A minibinder against Marseillevirus translation initiation factor 5

The starting design was an 86-residue helical minibinder, modelled with its first two helices resting against loops of eukaryotic translation initiation factor 5 from Marseillevirus. All structures and effects described here are computed predictions, untested by experiment.

Target sequence, possibly a single domain of the protein: MYVTRATPKIVAIDLDCGEDPFYRYKTRQLKIIDNGNARTFFENIKDVSKDLNILPSFLPKFLAIELGTSSGFEKGRNLWYIAGSHSTNSIHEKLSVFIRGFVLCKTCGQPELSYEAKRGKVLMSCRGCGETTYQNEHEKFCKFMVKELR

Starting binder sequence: NNNSEDRLSLAEIAADDELATTFYRMRKAIKALGKDPAILEEAVRSGKSSEELLASIGKKENLREFAIRLEELMRRARARRARRQQ

Co-folded model of the target and the binder:
């Protein structure tokens, strides 16, 4: 097994705020293991999910939907994956879509959201500004979230 | 220090993790109300109290909590700076 022990790279959650001297919201950079063509595994998605305050199943599922593939968890390796071989660039582009849609508050832009299943939809509440917003986009992923949040 | 009001610079605020985060949150909350977030920077530079700041942006309960917390953190930071200069 090829395991690097390098310190994980840390980046601003909102890349547009990386130059703001008051911005302290960070996440570990998502790392993939692309050793073949059957599955693309995520080395540190549990850590990234903790940093983003999301369930670890959310990001693999979102990426799978956006990339037109499936996601899963391989018990033997204790790793989340998406099916097929995918470039780092493609995954990071879709990760950026997820962050803008589900991590950053629609009203204030702070990454302080929590999630609740209500009326069959995802309600997002911001601890920073106090606003609540229903997610009206990404219907397939939102149905998945509602099921996981119950 | 009774002789002068040593205000914190924005650089000093940015150097303290809790201060920086509280400042950022208040700035975003002000913007979410449709107000100019620069009001906060000016209030800090001019040494306004939390009450004076709230008067400038309108009274909102969530802003009151942020303003009081920010003032407290700034006071603590000024006290730490004064002790280092003794």
């Amino acid at each position: 097994m090829y395991v690097t022990r390098a310190t994980p790279k840390i980046v601003a959650i909102d890349l547009d705020c990386g130059e703001d001297p008051f911005y302290r919201y960070k996440t570990r950079q998502l790392k993939i293991i692309d050793n073949g063509n059957a599955r693309t595994f995520f080395e540190n998605i549990k850590d990234v999910s903790k940093d983003l305050n999301i369930l670890p199943s959310f990001l693999p599922k979102f990426l799978a939907i956006e990339l037109g593939t499936s996601s899963g968890f391989e018990k033997g390796r204790n790793l989340w994956y998406i099916a097929g071989s995918h470039s780092t660039n493609s995954i990071h582009e879709k990760l950026s879509v997820f962050i803008r849609g589900f991590v950053l508050c629609k009203t204030c832009g702070q990454p302080e959201l929590s999630y609740e299943a209500k009326r069959g939809k995802v309600l997002m509440s911001c601890r920073g500004c106090g606003e609540t917003t229903y997610q009206n986009e990404h219907e397939k992923f939102c149905k998945f979230m509602v099921k996981e949040l119950r | 220090n009774n002789n002068s009001e040593d205000r914190l610079s924005l650089a000093e605020i940015a150097a303290d993790d809790e201060l920086a985060t509280t400042f950022y949150r208040m700035r975003k909350a002000i913007k979410a109300l449709g107000k100019d977030p620069a009001i906060l920077e000016e209030a800090v530079r001019s040494g306004k109290s939390s009450e004076e700041l709230l008067a400038s942006i309108g009274k909102k309960e969530n802003l009151r909590e942020f303003a009081i917390r920010l003032e407290e953190l700034m006071r603590r930071a000024r006290a730490r700076r004064a002790r280092r200069q003794q």

The binder's Leu10, Ile13 and Ala14 in helix 1 and Ala20, Phe23 and Tyr24 in helix 2 gathered around target Phe22. Salt bridges joined binder Asp17 to target Arg24, binder Arg27 to target Asp20, and binder Arg25 to target Glu112. Farther along helix 2, Lys28 lay against target Cys108 and Gln110. Each step was made on the best design so far, called the working design, and compared with it.

Step 1 put lysine in place of Ala14 in helix 1, and predicted affinity declined. The alanine had nestled against target Pro21 and Phe22 and made a backbone hydrogen bond to target Arg24. The variant could not be placed reliably on the target, perhaps because a long, charged side chain did not fit such close quarters. Ala14 stayed.

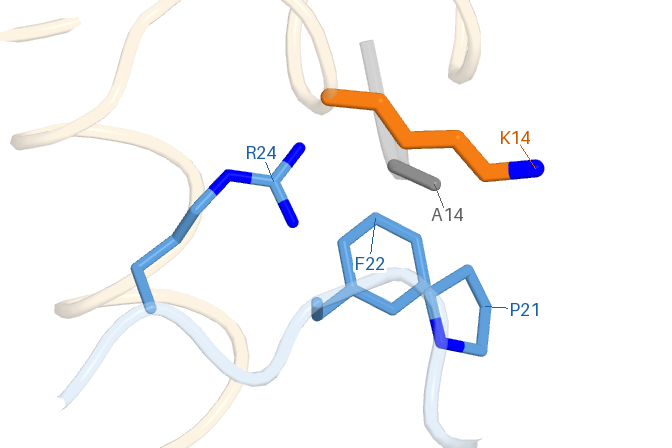
Lysine (new side chain, orange) in place of Ala14 (old side chain, gray), with target Pro21, Phe22 and Arg24 in blue. Throughout, dashed lines are the polar contacts of just the one model drawn; the text counts only contacts that most of the models share.

In step 2, histidine in place of Thr21 and valine in place of Arg25, both in helix 2, were expected to improve binding. Threonine had only grazed the target, whereas the histidine ring lay against target Arg24 and Tyr25. Valine gave up arginine's hydrogen bond to target Tyr25 and salt bridge to Glu112, but met target Gln110 through packing and a backbone hydrogen bond. Binder Ala29 and Ala32 reached target Cys129 and Cys108, respectively, while binder Ala14 lost touch with target Pro21. Broader packing may have outweighed the losses, though neither replacement could be credited alone. Both were carried forward.

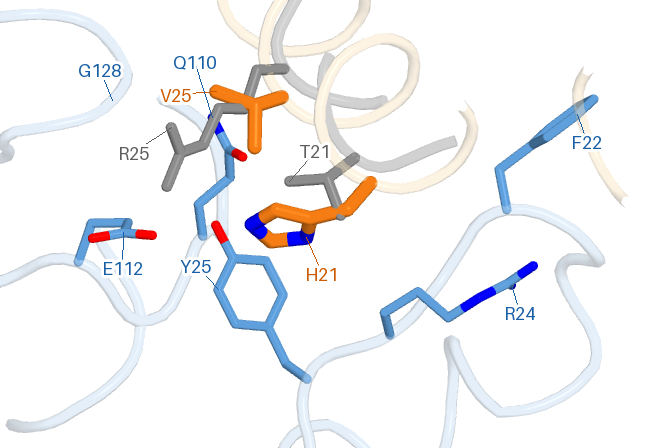
Histidine in place of Thr21 and valine in place of Arg25, with target Arg24, Tyr25, Gln110 and Glu112.

Step 3 modelled glutamine in place of Lys28 in helix 2, and it appeared to enhance binding greatly. Both side chains rested against target Gln110, so the contacts did not explain the gain. A neutral amide, able to donate and accept hydrogen bonds, may suit this spot better than a positive charge. Gln28 joined the working design.

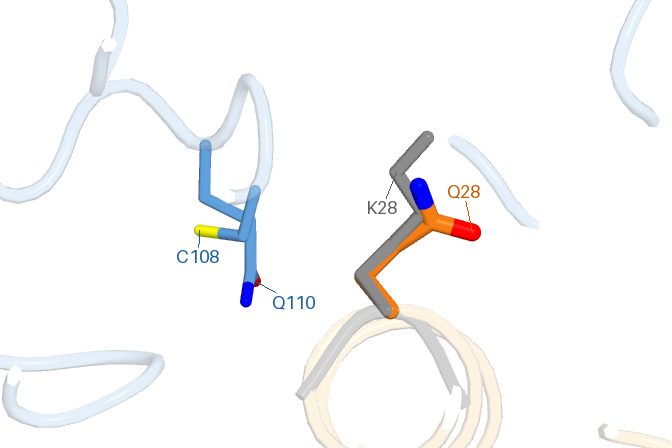
Glutamine in place of Lys28, beside target Cys108 and Gln110.

Step 4, phenylalanine in place of Asn62 in helix 5, was predicted to underperform the working design. Asparagine had hydrogen-bonded to the backbone of target Gly128. The ring spread across target Gly128, Cys129 and Gly130 but could not make that bond, suggesting that this stretch of backbone preferred a polar partner to wider hydrophobic cover. Asn62 was retained.

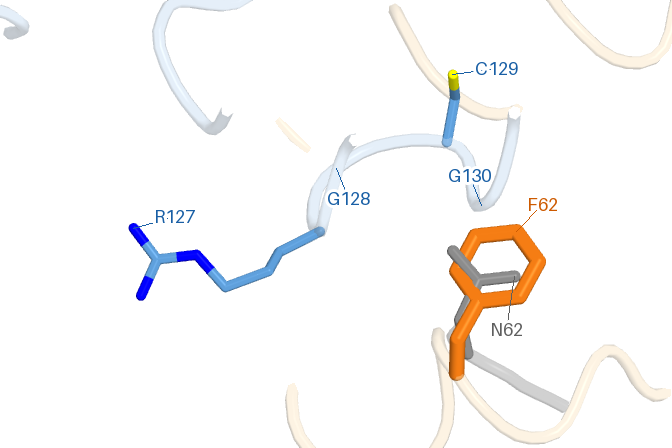
Phenylalanine in place of Asn62, with target Arg127, Gly128, Cys129 and Gly130.

Step 5 combined asparagine in place of Ile13, tryptophan in place of Tyr24 and aspartate in place of Phe66; predicted affinity fell sharply. Ile13 had helped enclose target Phe22, and Tyr24 had touched target Asp20, Phe22, Tyr23, Tyr25 and Gln110. Phe66, in helix 5, had only brushed target Arg127. No dependable complex emerged. Lost hydrophobic cover or an oversized central ring could have been responsible, and all three replacements were dropped.

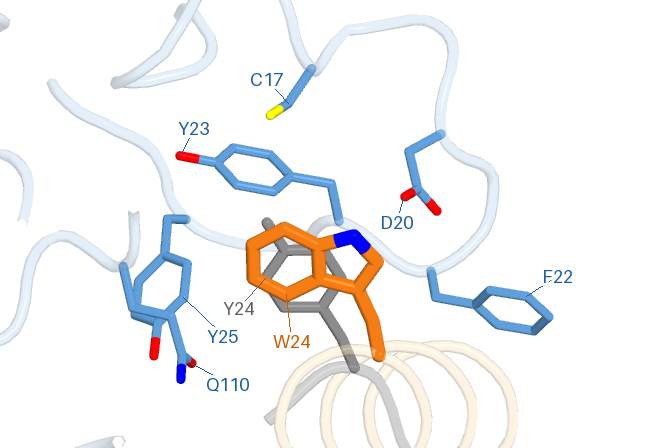
Tryptophan in place of Tyr24, overlaid on the earlier design's pose, with target Asp20, Phe22, Tyr23, Tyr25 and Gln110.

In step 6, valine in place of Ala20 in helix 2 was expected to weaken binding severely. The alanine methyl had sat against target Phe22, and with valine the binder's position became uncertain. A branched side chain probably took up room that the target's ring needed, so extra hydrophobic surface was no help. Ala20 stayed.

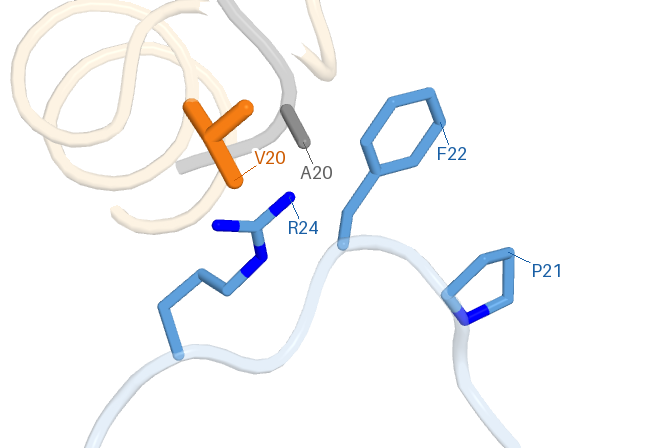
Valine in place of Ala20, beside target Pro21, Phe22 and Arg24.

Step 7 modelled threonine in place of Ala14, phenylalanine in place of Arg27 and alanine in place of Leu63, which together appeared to impair binding greatly. No bound arrangement could be trusted. Threonine may have crowded target Pro21 and Phe22, and phenylalanine could not reproduce arginine's salt bridge to target Asp20. Leu63, in helix 5, had scarcely reached target Gly128. The effects could not be separated, and the set was discarded.

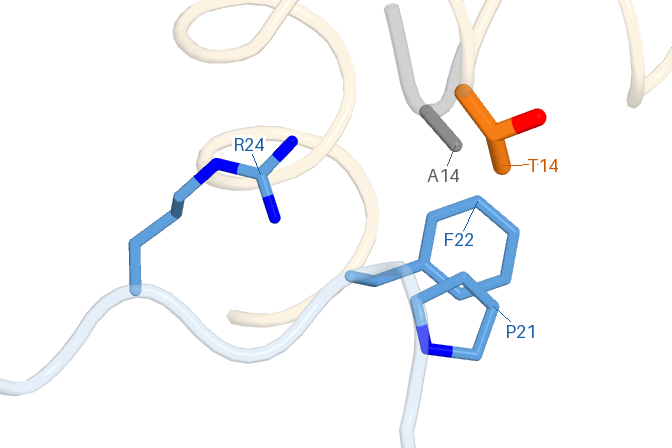
Threonine in place of Ala14, overlaid on the earlier design's pose, with target Pro21, Phe22 and Arg24.

Step 8, asparagine in place of Gln28 with phenylalanine in place of Leu63, was computed to fall short of the working design. Where glutamine had packed against target Gln110, the shorter amide only skimmed it and target Cys108. Phe63 lost leucine's faint contact with target Gly128. Binder Ala32, Leu33 and Lys60 gained contacts with target Thr107, Glu131 and Gly130, respectively, but reach at position 28 may have mattered more. Neither replacement was kept.

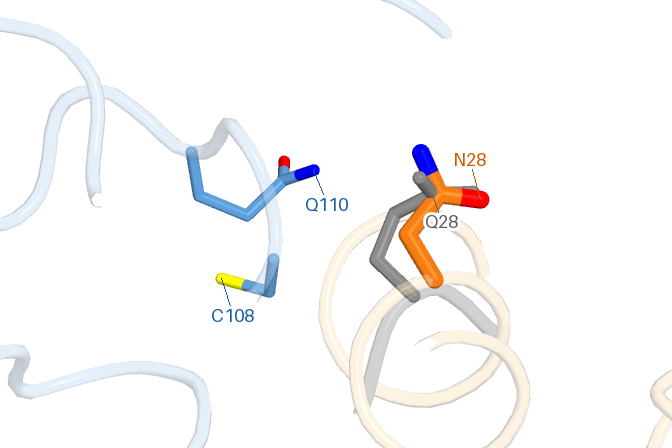
Asparagine in place of Gln28, beside target Cys108 and Gln110.

Step 9 put phenylalanine in place of Ala20 and methionine in place of Phe23, and predicted affinity dropped steeply. Both original residues had bordered target Phe22, and the variant found no convincing seat. The new side chains were also hydrophobic, which pointed to shape as the likely problem. The working design was unchanged.

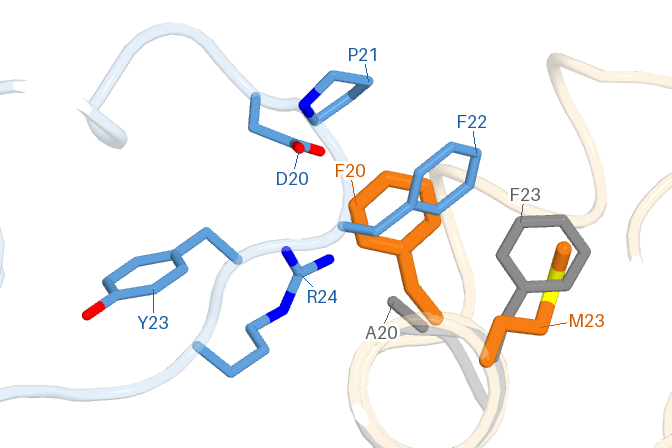
Phenylalanine in place of Ala20 and methionine in place of Phe23, overlaid on the earlier design's pose, with target Asp20 through Arg24.

In step 10, glycine in place of Ala20, asparagine in place of His21 and lysine in place of Gln28 were expected to weaken binding greatly. The complex was left uncertain. Glycine removed the methyl facing target Phe22 and may have loosened helix 2, while asparagine removed the ring beside target Arg24 and Tyr25. Lysine near target Gln110 reversed step 3, so it probably contributed. None was adopted.

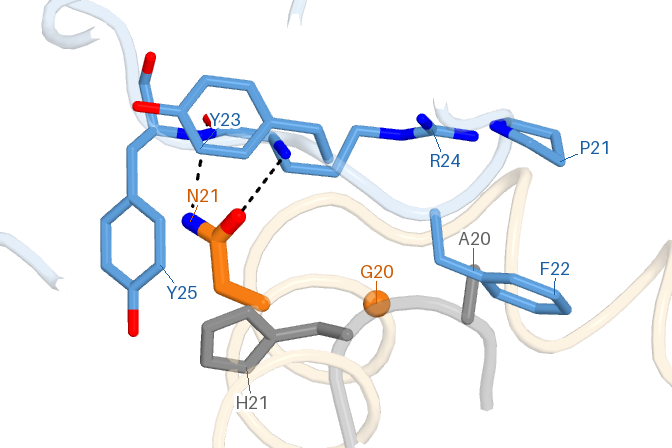
Glycine in place of Ala20 and asparagine in place of His21, with target Phe22, Arg24 and Tyr25.

Step 11 modelled isoleucine in place of Ala20 and serine in place of Ala29, and binding appeared badly impaired, with no reliable placement. Ala29 had made only glancing contact with target Gln110 and Gly128. Given the valine result, crowding of target Phe22 by another branched residue seemed the likelier cause, although serine was not tried alone. Both alanines stayed.

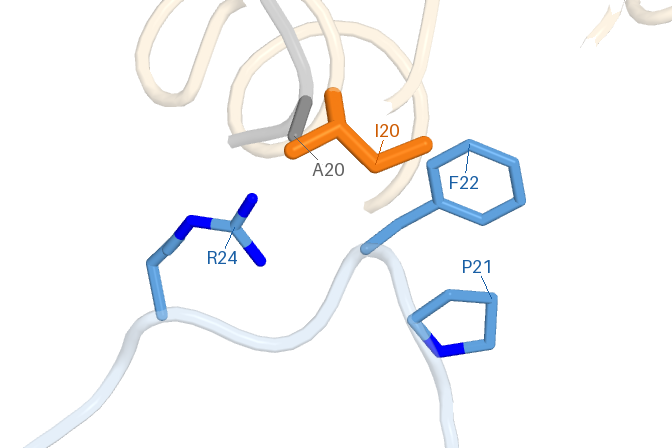
Isoleucine in place of Ala20, overlaid on the earlier design's pose, with target Pro21, Phe22 and Arg24.

Step 12, with asparagine in place of Asp17, valine in place of Ala20 and asparagine in place of Lys60, was predicted to trail the working design by far. The neutral amides could not keep the salt bridges from Asp17 to target Arg24 and from Lys60, in a binder loop, to target Glu131. No clear binding mode emerged, but valine beside target Phe22 had done that alone, so the value of the bridges remained unknown. The set was dropped.

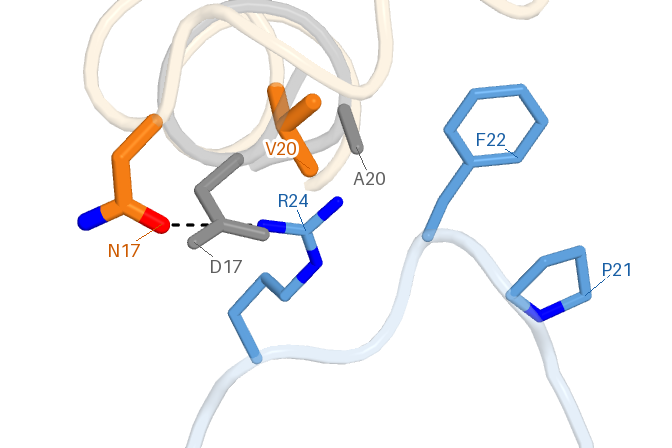
Valine in place of Ala20 and asparagine in place of Asp17, with target Pro21, Phe22 and Arg24.

Step 13 paired asparagine in place of Asp17 with arginine in place of Tyr24; predicted affinity declined sharply, and the bound geometry was unresolved. The pair removed both the charged partner of target Arg24 and the ring that had lain against target Phe22, Tyr23 and Tyr25. A flexible, charged arginine was probably a poor stand-in for that ring, though either loss could have mattered. Neither replacement was retained.

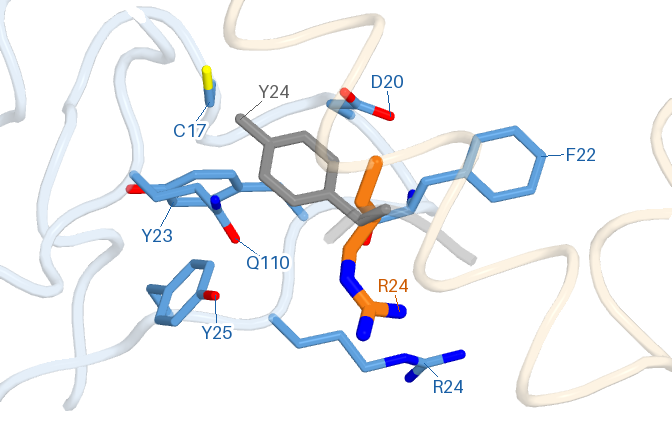
Arginine in place of Tyr24, with target Asp20, Phe22, Tyr23, Tyr25 and Gln110.

In step 14, leucine in place of both Gln28 and Asn62 was expected to weaken binding greatly. Leu28 still met target Gln110, but Leu62 lost the hydrogen bond to the target's Gly128 backbone and made no lasting contact. The result suggested that polar groups mattered at one or both positions, and the two amides stayed.

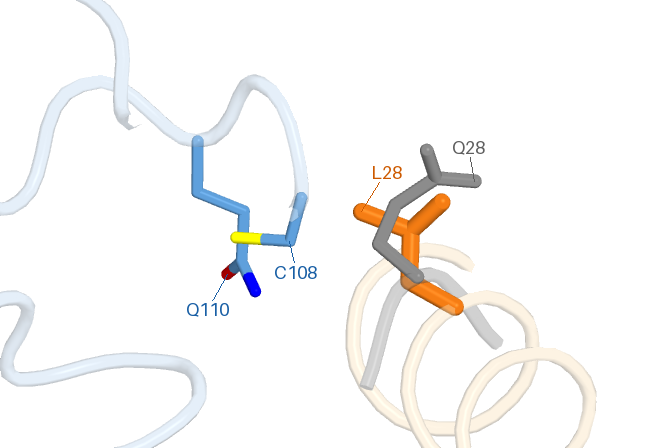
Leucine in place of Gln28, beside target Cys108 and Gln110.

Step 15 modelled aspartate in place of Leu10, glutamate in place of Asp16 and lysine in place of Val25, and they appeared to impair binding severely. Leu10 had touched target Phe22 and Val25 target Gln110, while Asp16, in a loop, had no regular target partner. The variant could not be positioned with confidence. A charge beside the target's hydrophobic ring was one plausible cause, and all three were set aside.

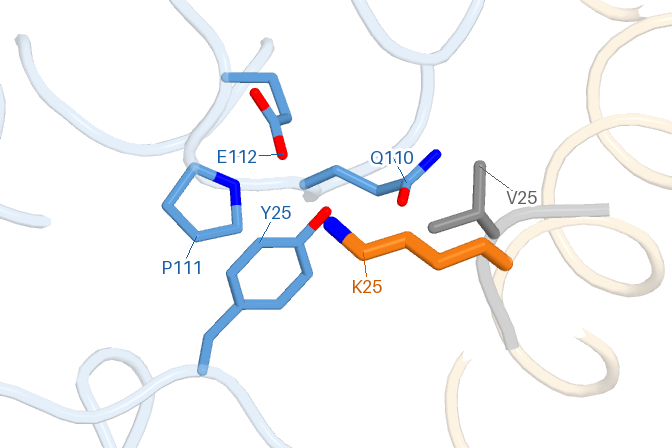
Lysine in place of Val25, overlaid on the earlier design's pose, with target Tyr25, Gln110 and Glu112.

Step 16, with arginine in place of Val25, leucine in place of Phe66 and phenylalanine in place of Leu70, was predicted to outperform the working design. Valine had touched only target Gln110. The restored arginine packed against target Tyr25 and Gln110, with a hydrogen bond to the first, a backbone hydrogen bond to the second and a salt bridge to target Glu112. Binder Gln28 gained a hydrogen bond to the target's Cys108 backbone and binder Ala32 met target Cys129, while binder Leu10 left target Phe22. In helix 5, position 66 lost its slight contact with target Arg127, and position 70 still had no steady contact. Arginine offered the most visible explanation, but the other two may have altered the binder's own packing. All three were kept.

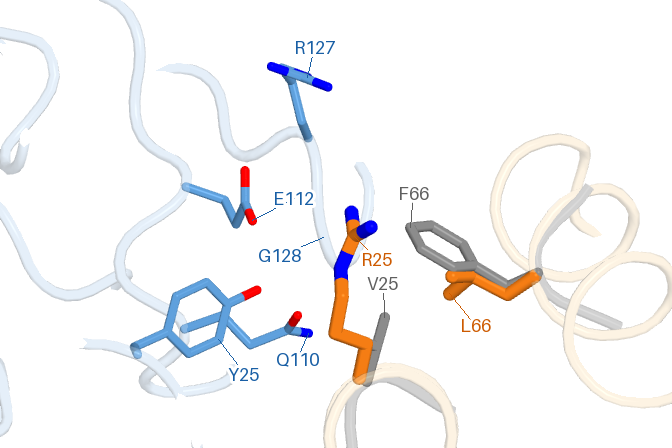
Arginine in place of Val25 and leucine in place of Phe66, with target Tyr25, Gln110, Glu112 and Arg127.

The design from step 16 was the best overall, with a confidently modelled interface and far better predicted binding than the start. Its net replacements were histidine in place of Thr21, glutamine in place of Lys28, leucine in place of Phe66 and phenylalanine in place of Leu70.

Final binder sequence: NNNSEDRLSLAEIAADDELAHTFYRMRQAIKALGKDPAILEEAVRSGKSSEELLASIGKKENLRELAIRFEELMRRARARRARRQQ

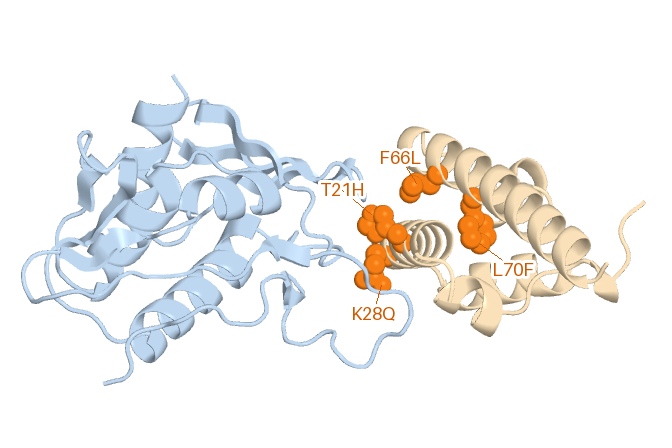
The whole final complex, with the target pale blue, the binder pale orange and side chains that differ from the start as orange spheres.

The predictions favored a snug hydrophobic pocket for target Phe22, built from binder Ile13, Phe23 and Tyr24 with small alanines at 14 and 20. At its rim, the best design held binder Asp17 against target Arg24, binder Arg27 against target Asp20, and binder His21 against target Arg24 and Tyr25, though none of these three was varied alone. Binder position 25 accepted valine or arginine in different settings, with arginine reaching both target Tyr25 and Glu112.

Toward the target's cysteine-bearing loops, the predictions favored neutral amides: binder Gln28, the clearest single gain, beside target Cys108 and Gln110, and binder Asn62 at the backbone of target Gly128. Single replacements argued against lysine at binder positions 14 and 28, valine at 20 and phenylalanine at 62. Combined replacements, with less certainty, argued against other departures from Ala20, polar residues at 10 or 13, replacing Tyr24, removing the rim's charges, shortening Gln28, and exchanging the two amides for leucine.